Editing a nanobody against a CheW-like domain-containing protein

Target, a CheW-like domain-containing protein from Pseudomonadota (possibly one domain of it): MAQASPATRELKCLVLPMSGRALIVPNVAVAEIVTQQDVTQQSNAPDWLLGTGTWRGLEIPLIAFDRLCGERDAAPERTGRFVVMYGLEGEGAPPFYGVRIDALPRTETVDPQKLRPAEGSPHDSPLVAARASVGDRECLVPAFGRLGHELTRHIGRRA

Starting nanobody, numbered sequentially along the chain: QVQLQESGGGLVQPGGSLRLSCAASGSISGFFEIGWYRQPPGKQREWVATILLFGSKVYADSVKGRFAISRDNAKNTVYLQMNDLKPEDTAVYYCNAVVFFRNSWGQGTQVTVSS

The two are predicted to dock like this:
Amino acid sequence: MAQASPATRELKCLVLPMSGRALIVPNVAVAEIVTQQDVTQQSNAPDWLLGTGTWRGLEIPLIAFDRLCGERDAAPERTGRFVVMYGLEGEGAPPFYGVRIDALPRTETVDPQKLRPAEGSPHDSPLVAARASVGDRECLVPAFGRLGHELTRHIGRRA
Amino acid sequence: QVQLQESGGGLVQPGGSLRLSCAASGSISGFFEIGWYRQPPGKQREWVATILLFGSKVYADSVKGRFAISRDNAKNTVYLQMNDLKPEDTAVYYCNAVVFFRNSWGQGTQVTVSS
């Protein structure tokens, strides 16, 4: 059996500012930063599912990850700033989705060995895999597999 | 990319138990998520249980209290202990791992709960 080491290389990431805290995501997970994206709200949607938007001819779900983490924010707007993410591959999962941001993302390099447990904050979501301190900023690392599944549960299959 | 191989499936009577194993080709200590999904006959794959990077365990409501996920880092193996099995637990069970943003799936193992 081949012995494989865990990844020890630094990770190139984007810090996505949100209400309260920030997300940190790998560069390869990001498709586009959209500074003005119209939101079509959906009735009976969970609080964190803001609605949908048209991006490059596709209808994609738009989410407030900070609400998934229990943050309260300002009233929703009909337009906002989003980072369009690639979805993880999977049957029924959306190929793209947007995450609302409060400010333009910044690039950062993250040492995986400095990641910390998500546990220890009463507001952490089960959709957070880890925390990282980046400069003077605490960032949350999403659980991308669980997030994709949660999105699929709420937006369903489209014909 | 890590290779995953499930084992331990089989035929079991209602109320019985099975333990599934998922062997990884390399160290699992760096996995951001590792866990189990299942695909019942004629239905979409659904989530069952996940261990997050630092050991937090989360379960689907339908299996809470009956299933337990665990890992053995020395053996690079994740387990799903399934107790009080019911016919609706019949499915192909898949192991899944996510290292940051990279996604890996096993080939699946069949669990059948029937008399």

All structures and binding outcomes here are predicted by a model rather than measured.

The first mutant carries F101R in CDR3, and predicted binding is improved. The binder's phenylalanine lay against target Pro26, Ala29, Tyr86, Leu88 and Phe144. Arginine keeps the Tyr86 contact, hydrogen-bonds to the backbone of target Gly87, and forms both a salt bridge and a backbone-to-backbone hydrogen bond with target Glu89. The nanobody shifts, and binder Asn96 gains a hydrogen bond to target His149 while binder Phe32 leaves target Ala129 and Val141. A positive side chain probably suits this loop, with its acidic residue and available backbone. F101R is carried forward.

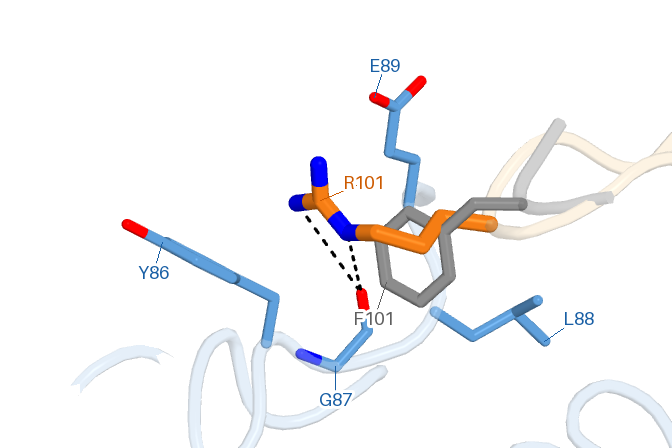
F101R beside target Tyr86, Gly87, Leu88 and Glu89, with the old side chain gray, the new one orange and target residues blue. Here and below, any dashes link polar atoms that lie close in one sampled model; some don't hold up in repeat predictions, and the text doesn't count them.

L52I, in CDR2, is predicted to diminish binding relative to the best design so far. Binder Leu52 rests on target Ala129, whereas isoleucine meets target Ala130 and Val141 in a shifted pose. Binder Phe32 finds new contacts, but binder Glu33 loses its hydrogen bond to the backbone of target Arg146, and binder Tyr37 leaves target His149. Branching closer to the backbone may push the nanobody out of its better position. Leu52 stays.

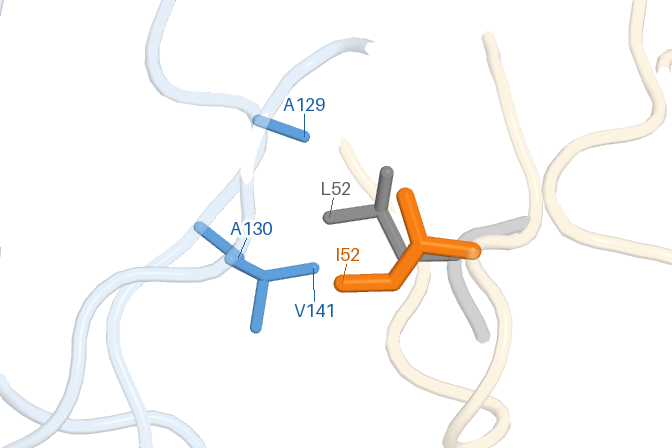
L52I with target Ala129, Ala130 and Val141.

With T50I in CDR2, predicted binding is sharply reduced. Binder Thr50 sits against target Arg146, which isoleucine only grazes, and binder Phe54 loses contact with target Pro117. Threonine's small size and hydroxyl may fit beside the arginine better than a larger hydrocarbon does. The edit is dropped.

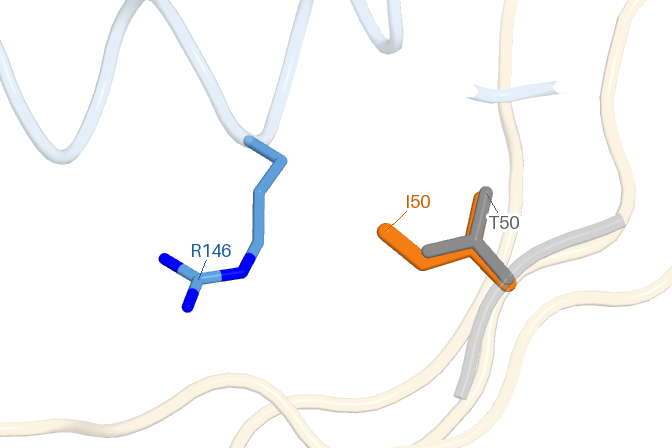
T50I with target Arg146.

The next mutant, L52V in CDR2, has greatly reduced predicted binding. Leucine reaches target Ala129, but with valine the nanobody cannot be placed reliably, so there are no new contacts to compare. Valine and isoleucine both branch at the first side-chain carbon, which suggests that leucine's shape matters beyond its hydrophobicity. Leucine is retained.

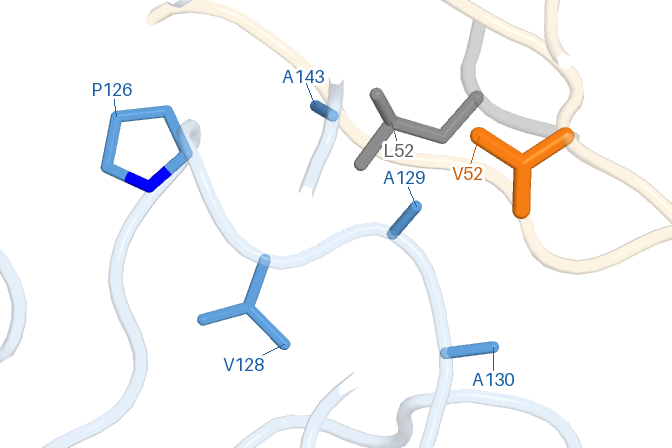
L52V with target Pro126, Val128, Ala129, Ala130 and Ala143.

In CDR1, E33Y is predicted to diminish binding severely. Binder Glu33 touches target Ala143 and Gly145 and hydrogen-bonds to the backbone of target Phe144, Gly145 and Arg146. The tyrosine mutant has no dependable pose. Backbone amides at the start of a helix are good partners for a carboxylate, and a bulky neutral ring probably cannot take over that role. Glu33 stays.

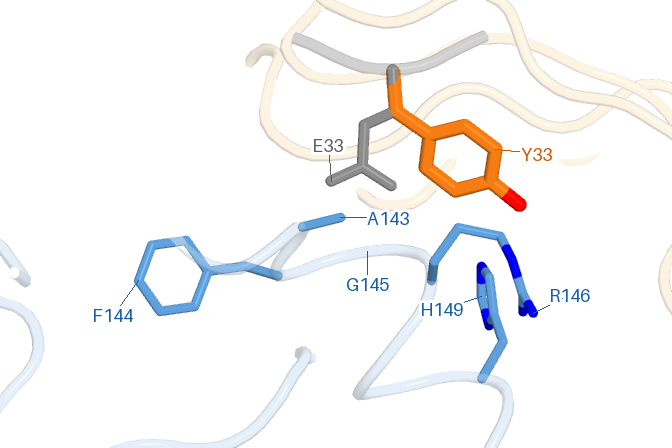
E33Y with target Ala143, Phe144, Gly145, Arg146 and His149.

F54V, in CDR2, is predicted to boost binding. In the best design so far, binder Phe54 contacts target Leu115, Pro117 and Ala130. Valine gives up Ala130 and lies along the consecutive target residues Leu115, Arg116 and Pro117. A compact hydrophobic side chain may follow this loop more closely than the ring does. F54V joins F101R in the best design so far.

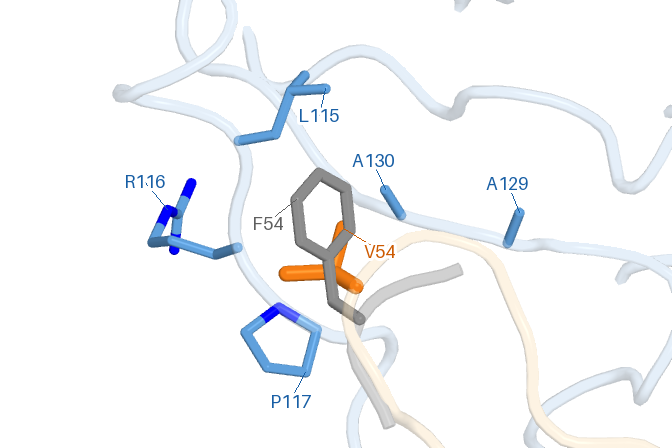
F54V with target Leu115, Arg116, Pro117, Ala129 and Ala130.

The CDR1 edit F32K leaves predicted binding essentially unchanged. Binder Phe32 no longer has a lasting contact with the target, and lysine makes none either, which may be why such a large change in chemistry is tolerated. The edit is not carried forward.

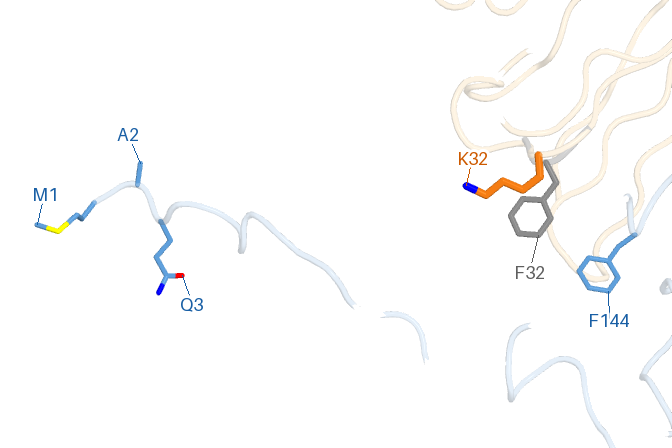
F32K with target Met1, Ala2, Gln3 and Phe144.

For E33T in CDR1, predicted binding is greatly reduced. Threonine loses the glutamate's hydrogen bonds to the backbone of target Phe144, Gly145 and Arg146 and finds no stable partner. Binder Trp47 and Val58 also leave target Pro126, and binder Thr50 leaves target Arg146. New contacts from binder Phe31 and Tyr37 do not compensate. Together with the tyrosine mutant, this suggests that the site needs glutamate's charge, its reach or both. Glutamate is kept.

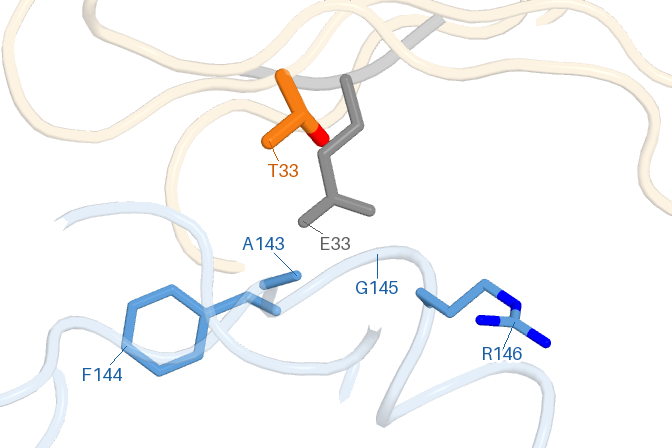
E33T with target Ala143, Phe144, Gly145 and Arg146.

V98I adds one carbon in CDR3 and is predicted to diminish binding strongly. Both side chains contact target Leu88 and Gly145, but in the mutant binder Asn96 no longer rests against target His149. The space may be too tight for isoleucine, although this modest contact change does not fully explain so large a loss. Val98 stays.

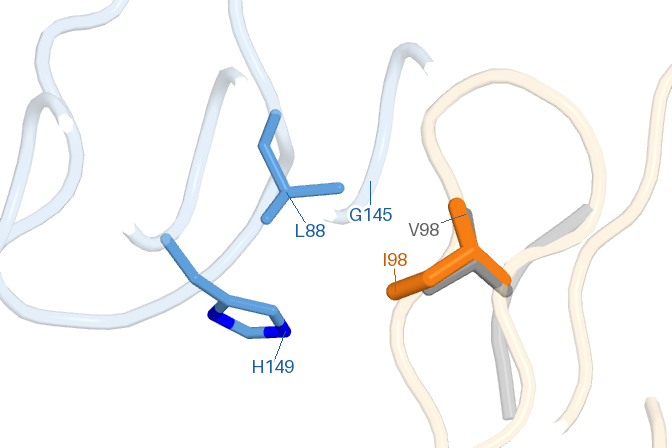
V98I with target Leu88, Gly145 and His149.

With F32L in CDR1, predicted binding is steeply reduced. Neither side chain holds a contact with the target, yet the pose shifts, separating binder Thr50 from target Arg146 and binder Val58 from target Pro126, and loosening binder Asn96 against target His149. The effect appears indirect, and the contacts do not explain why lysine is tolerated here when leucine is not. Phe32 remains.

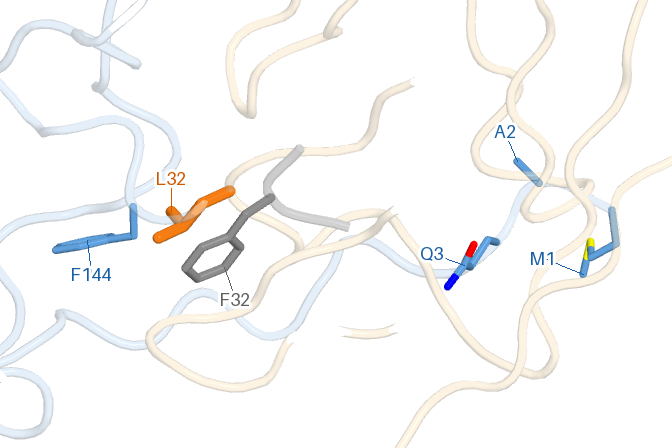
F32L with target Met1, Ala2, Gln3 and Phe144.

T50D puts a negative charge in CDR2, and predicted binding is greatly reduced. Aspartate could in principle pair with target Arg146, but it makes only marginal contact where threonine sat against that residue, and no salt bridge appears. As with isoleucine, the cost may lie in losing threonine's close fit. The edit is discarded.

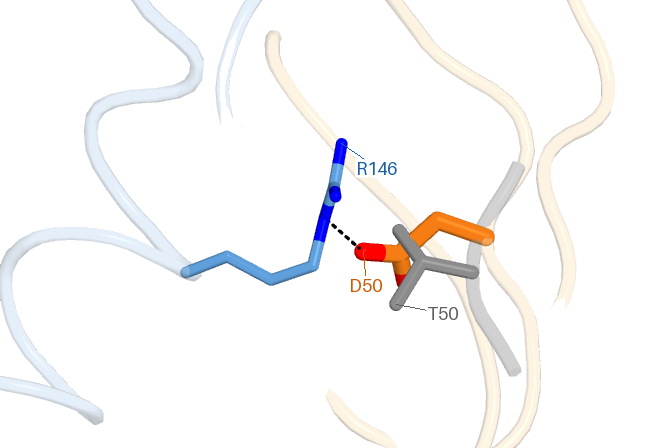
T50D with target Arg146.

At the same binder position, T50Q is predicted to diminish binding heavily. Glutamine scarcely meets target Arg146, and binder Val58 loses target Pro126. Hydrophobic, acidic and longer polar replacements all weaken the same arginine contact, which points to threonine's particular size and shape. Thr50 stays.

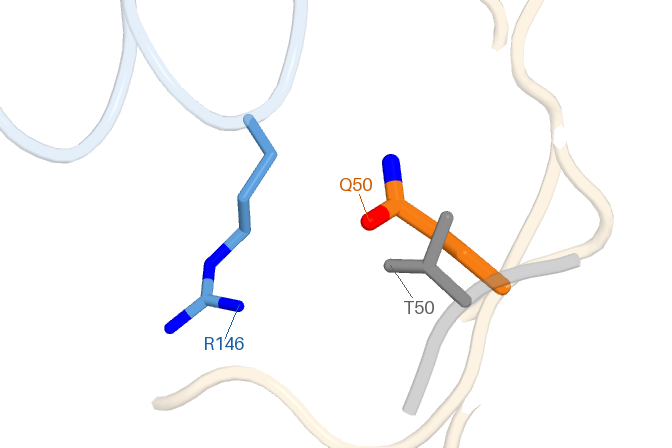
T50Q with target Arg146.

The CDR2 mutant S56A has much reduced predicted binding. Binder Ser56 hydrogen-bonds to the backbone of target Ala118, while alanine lacks the hydroxyl and only brushes target Pro117 and Ala129. Binder Val54 also loses target Arg116 and Pro117, and binder Thr50 loses target Arg146. The serine's bond probably helps hold CDR2 against the target, and Ser56 is retained.

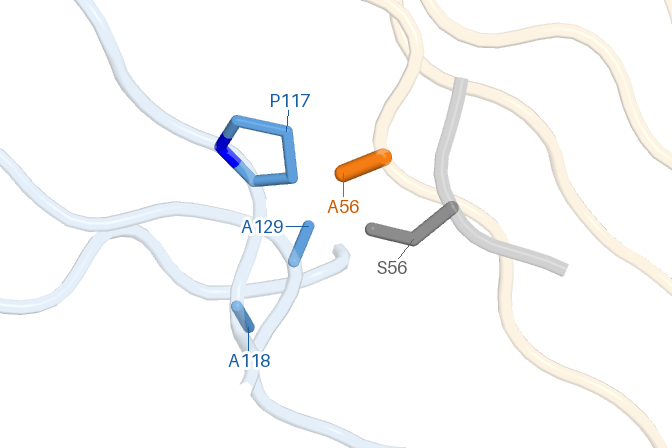
S56A with target Pro117, Ala118 and Ala129.

After G30E in CDR1, predicted binding is about the same. Neither glycine nor glutamate engages the target consistently, so the added charge seems to have no partner. The best design so far keeps Gly30.

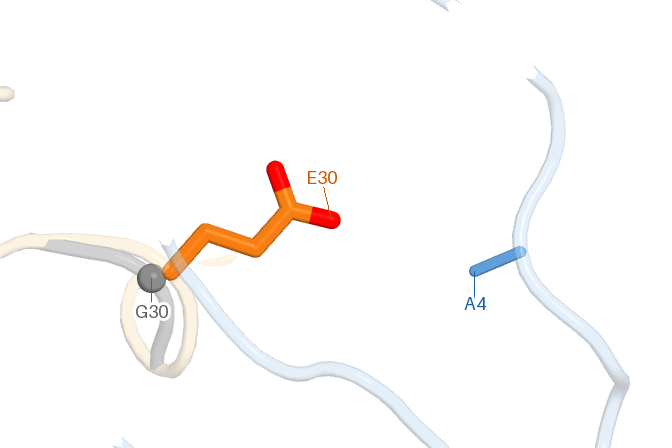
G30E with target Ala4.

N96G, in CDR3, is predicted to diminish binding by a wide margin. Binder Asn96 both rests against and hydrogen-bonds to target His149. Glycine has no side chain to do either, and the nanobody takes a different pose, suggesting that the asparagine helps set its orientation. Asn96 stays.

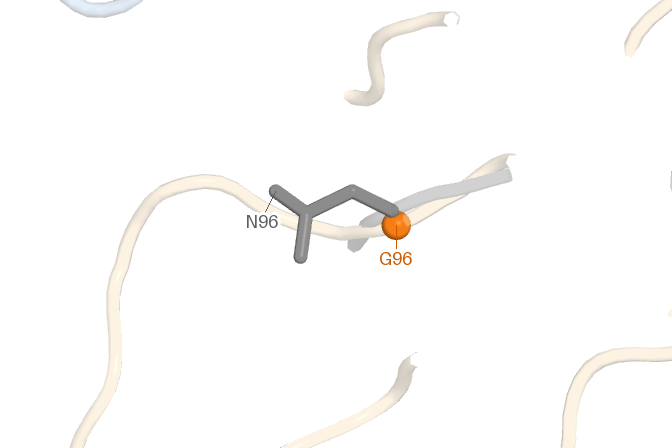
N96G, with the earlier binder overlaid on the mutant's pose.

The best design overall carries F101R and F54V. Its predicted binding is greatly improved over the starting nanobody, and its interface is modelled with confidence.

Final nanobody: QVQLQESGGGLVQPGGSLRLSCAASGSISGFFEIGWYRQPPGKQREWVATILLVGSKVYADSVKGRFAISRDNAKNTVYLQMNDLKPEDTAVYYCNAVVFRRNSWGQGTQVTVSS

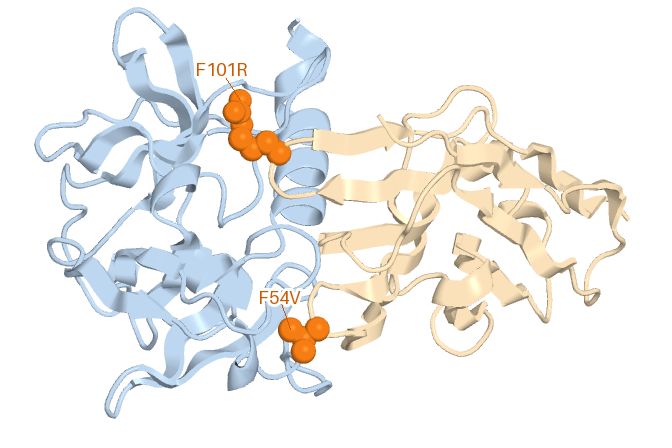
The whole final complex, with the target pale blue, the binder pale orange, and binder Val54 and Arg101 as orange spheres.

The predictions favor a binder that hydrogen-bonds to this target's backbone at several separate sites. Binder Glu33 offers a carboxylate to target Phe144, Gly145 and Arg146, and binder Ser56 offers a hydroxyl to target Ala118. A long, positive arginine at binder position 101 reaches the backbone of target Gly87 and pairs with target Glu89. Binder Asn96 adds a polar link to target His149.

Around these bonds, the predictions favor closely fitted side chains on the binder: Thr50 against target Arg146, Leu52 on target Ala129, a compact Val54 along target Leu115 to Pro117, and Val98 against target Leu88 and Gly145. They argue against removing the polar groups at binder positions 33, 56 and 96, replacing Thr50 even with a charge opposite to the arginine's, or treating leucine, isoleucine and valine as interchangeable. Binder positions 30 and 32 accept glutamate and lysine, respectively, with no predicted gain, but leucine at 32 is best avoided even though it has no lasting contact with the target.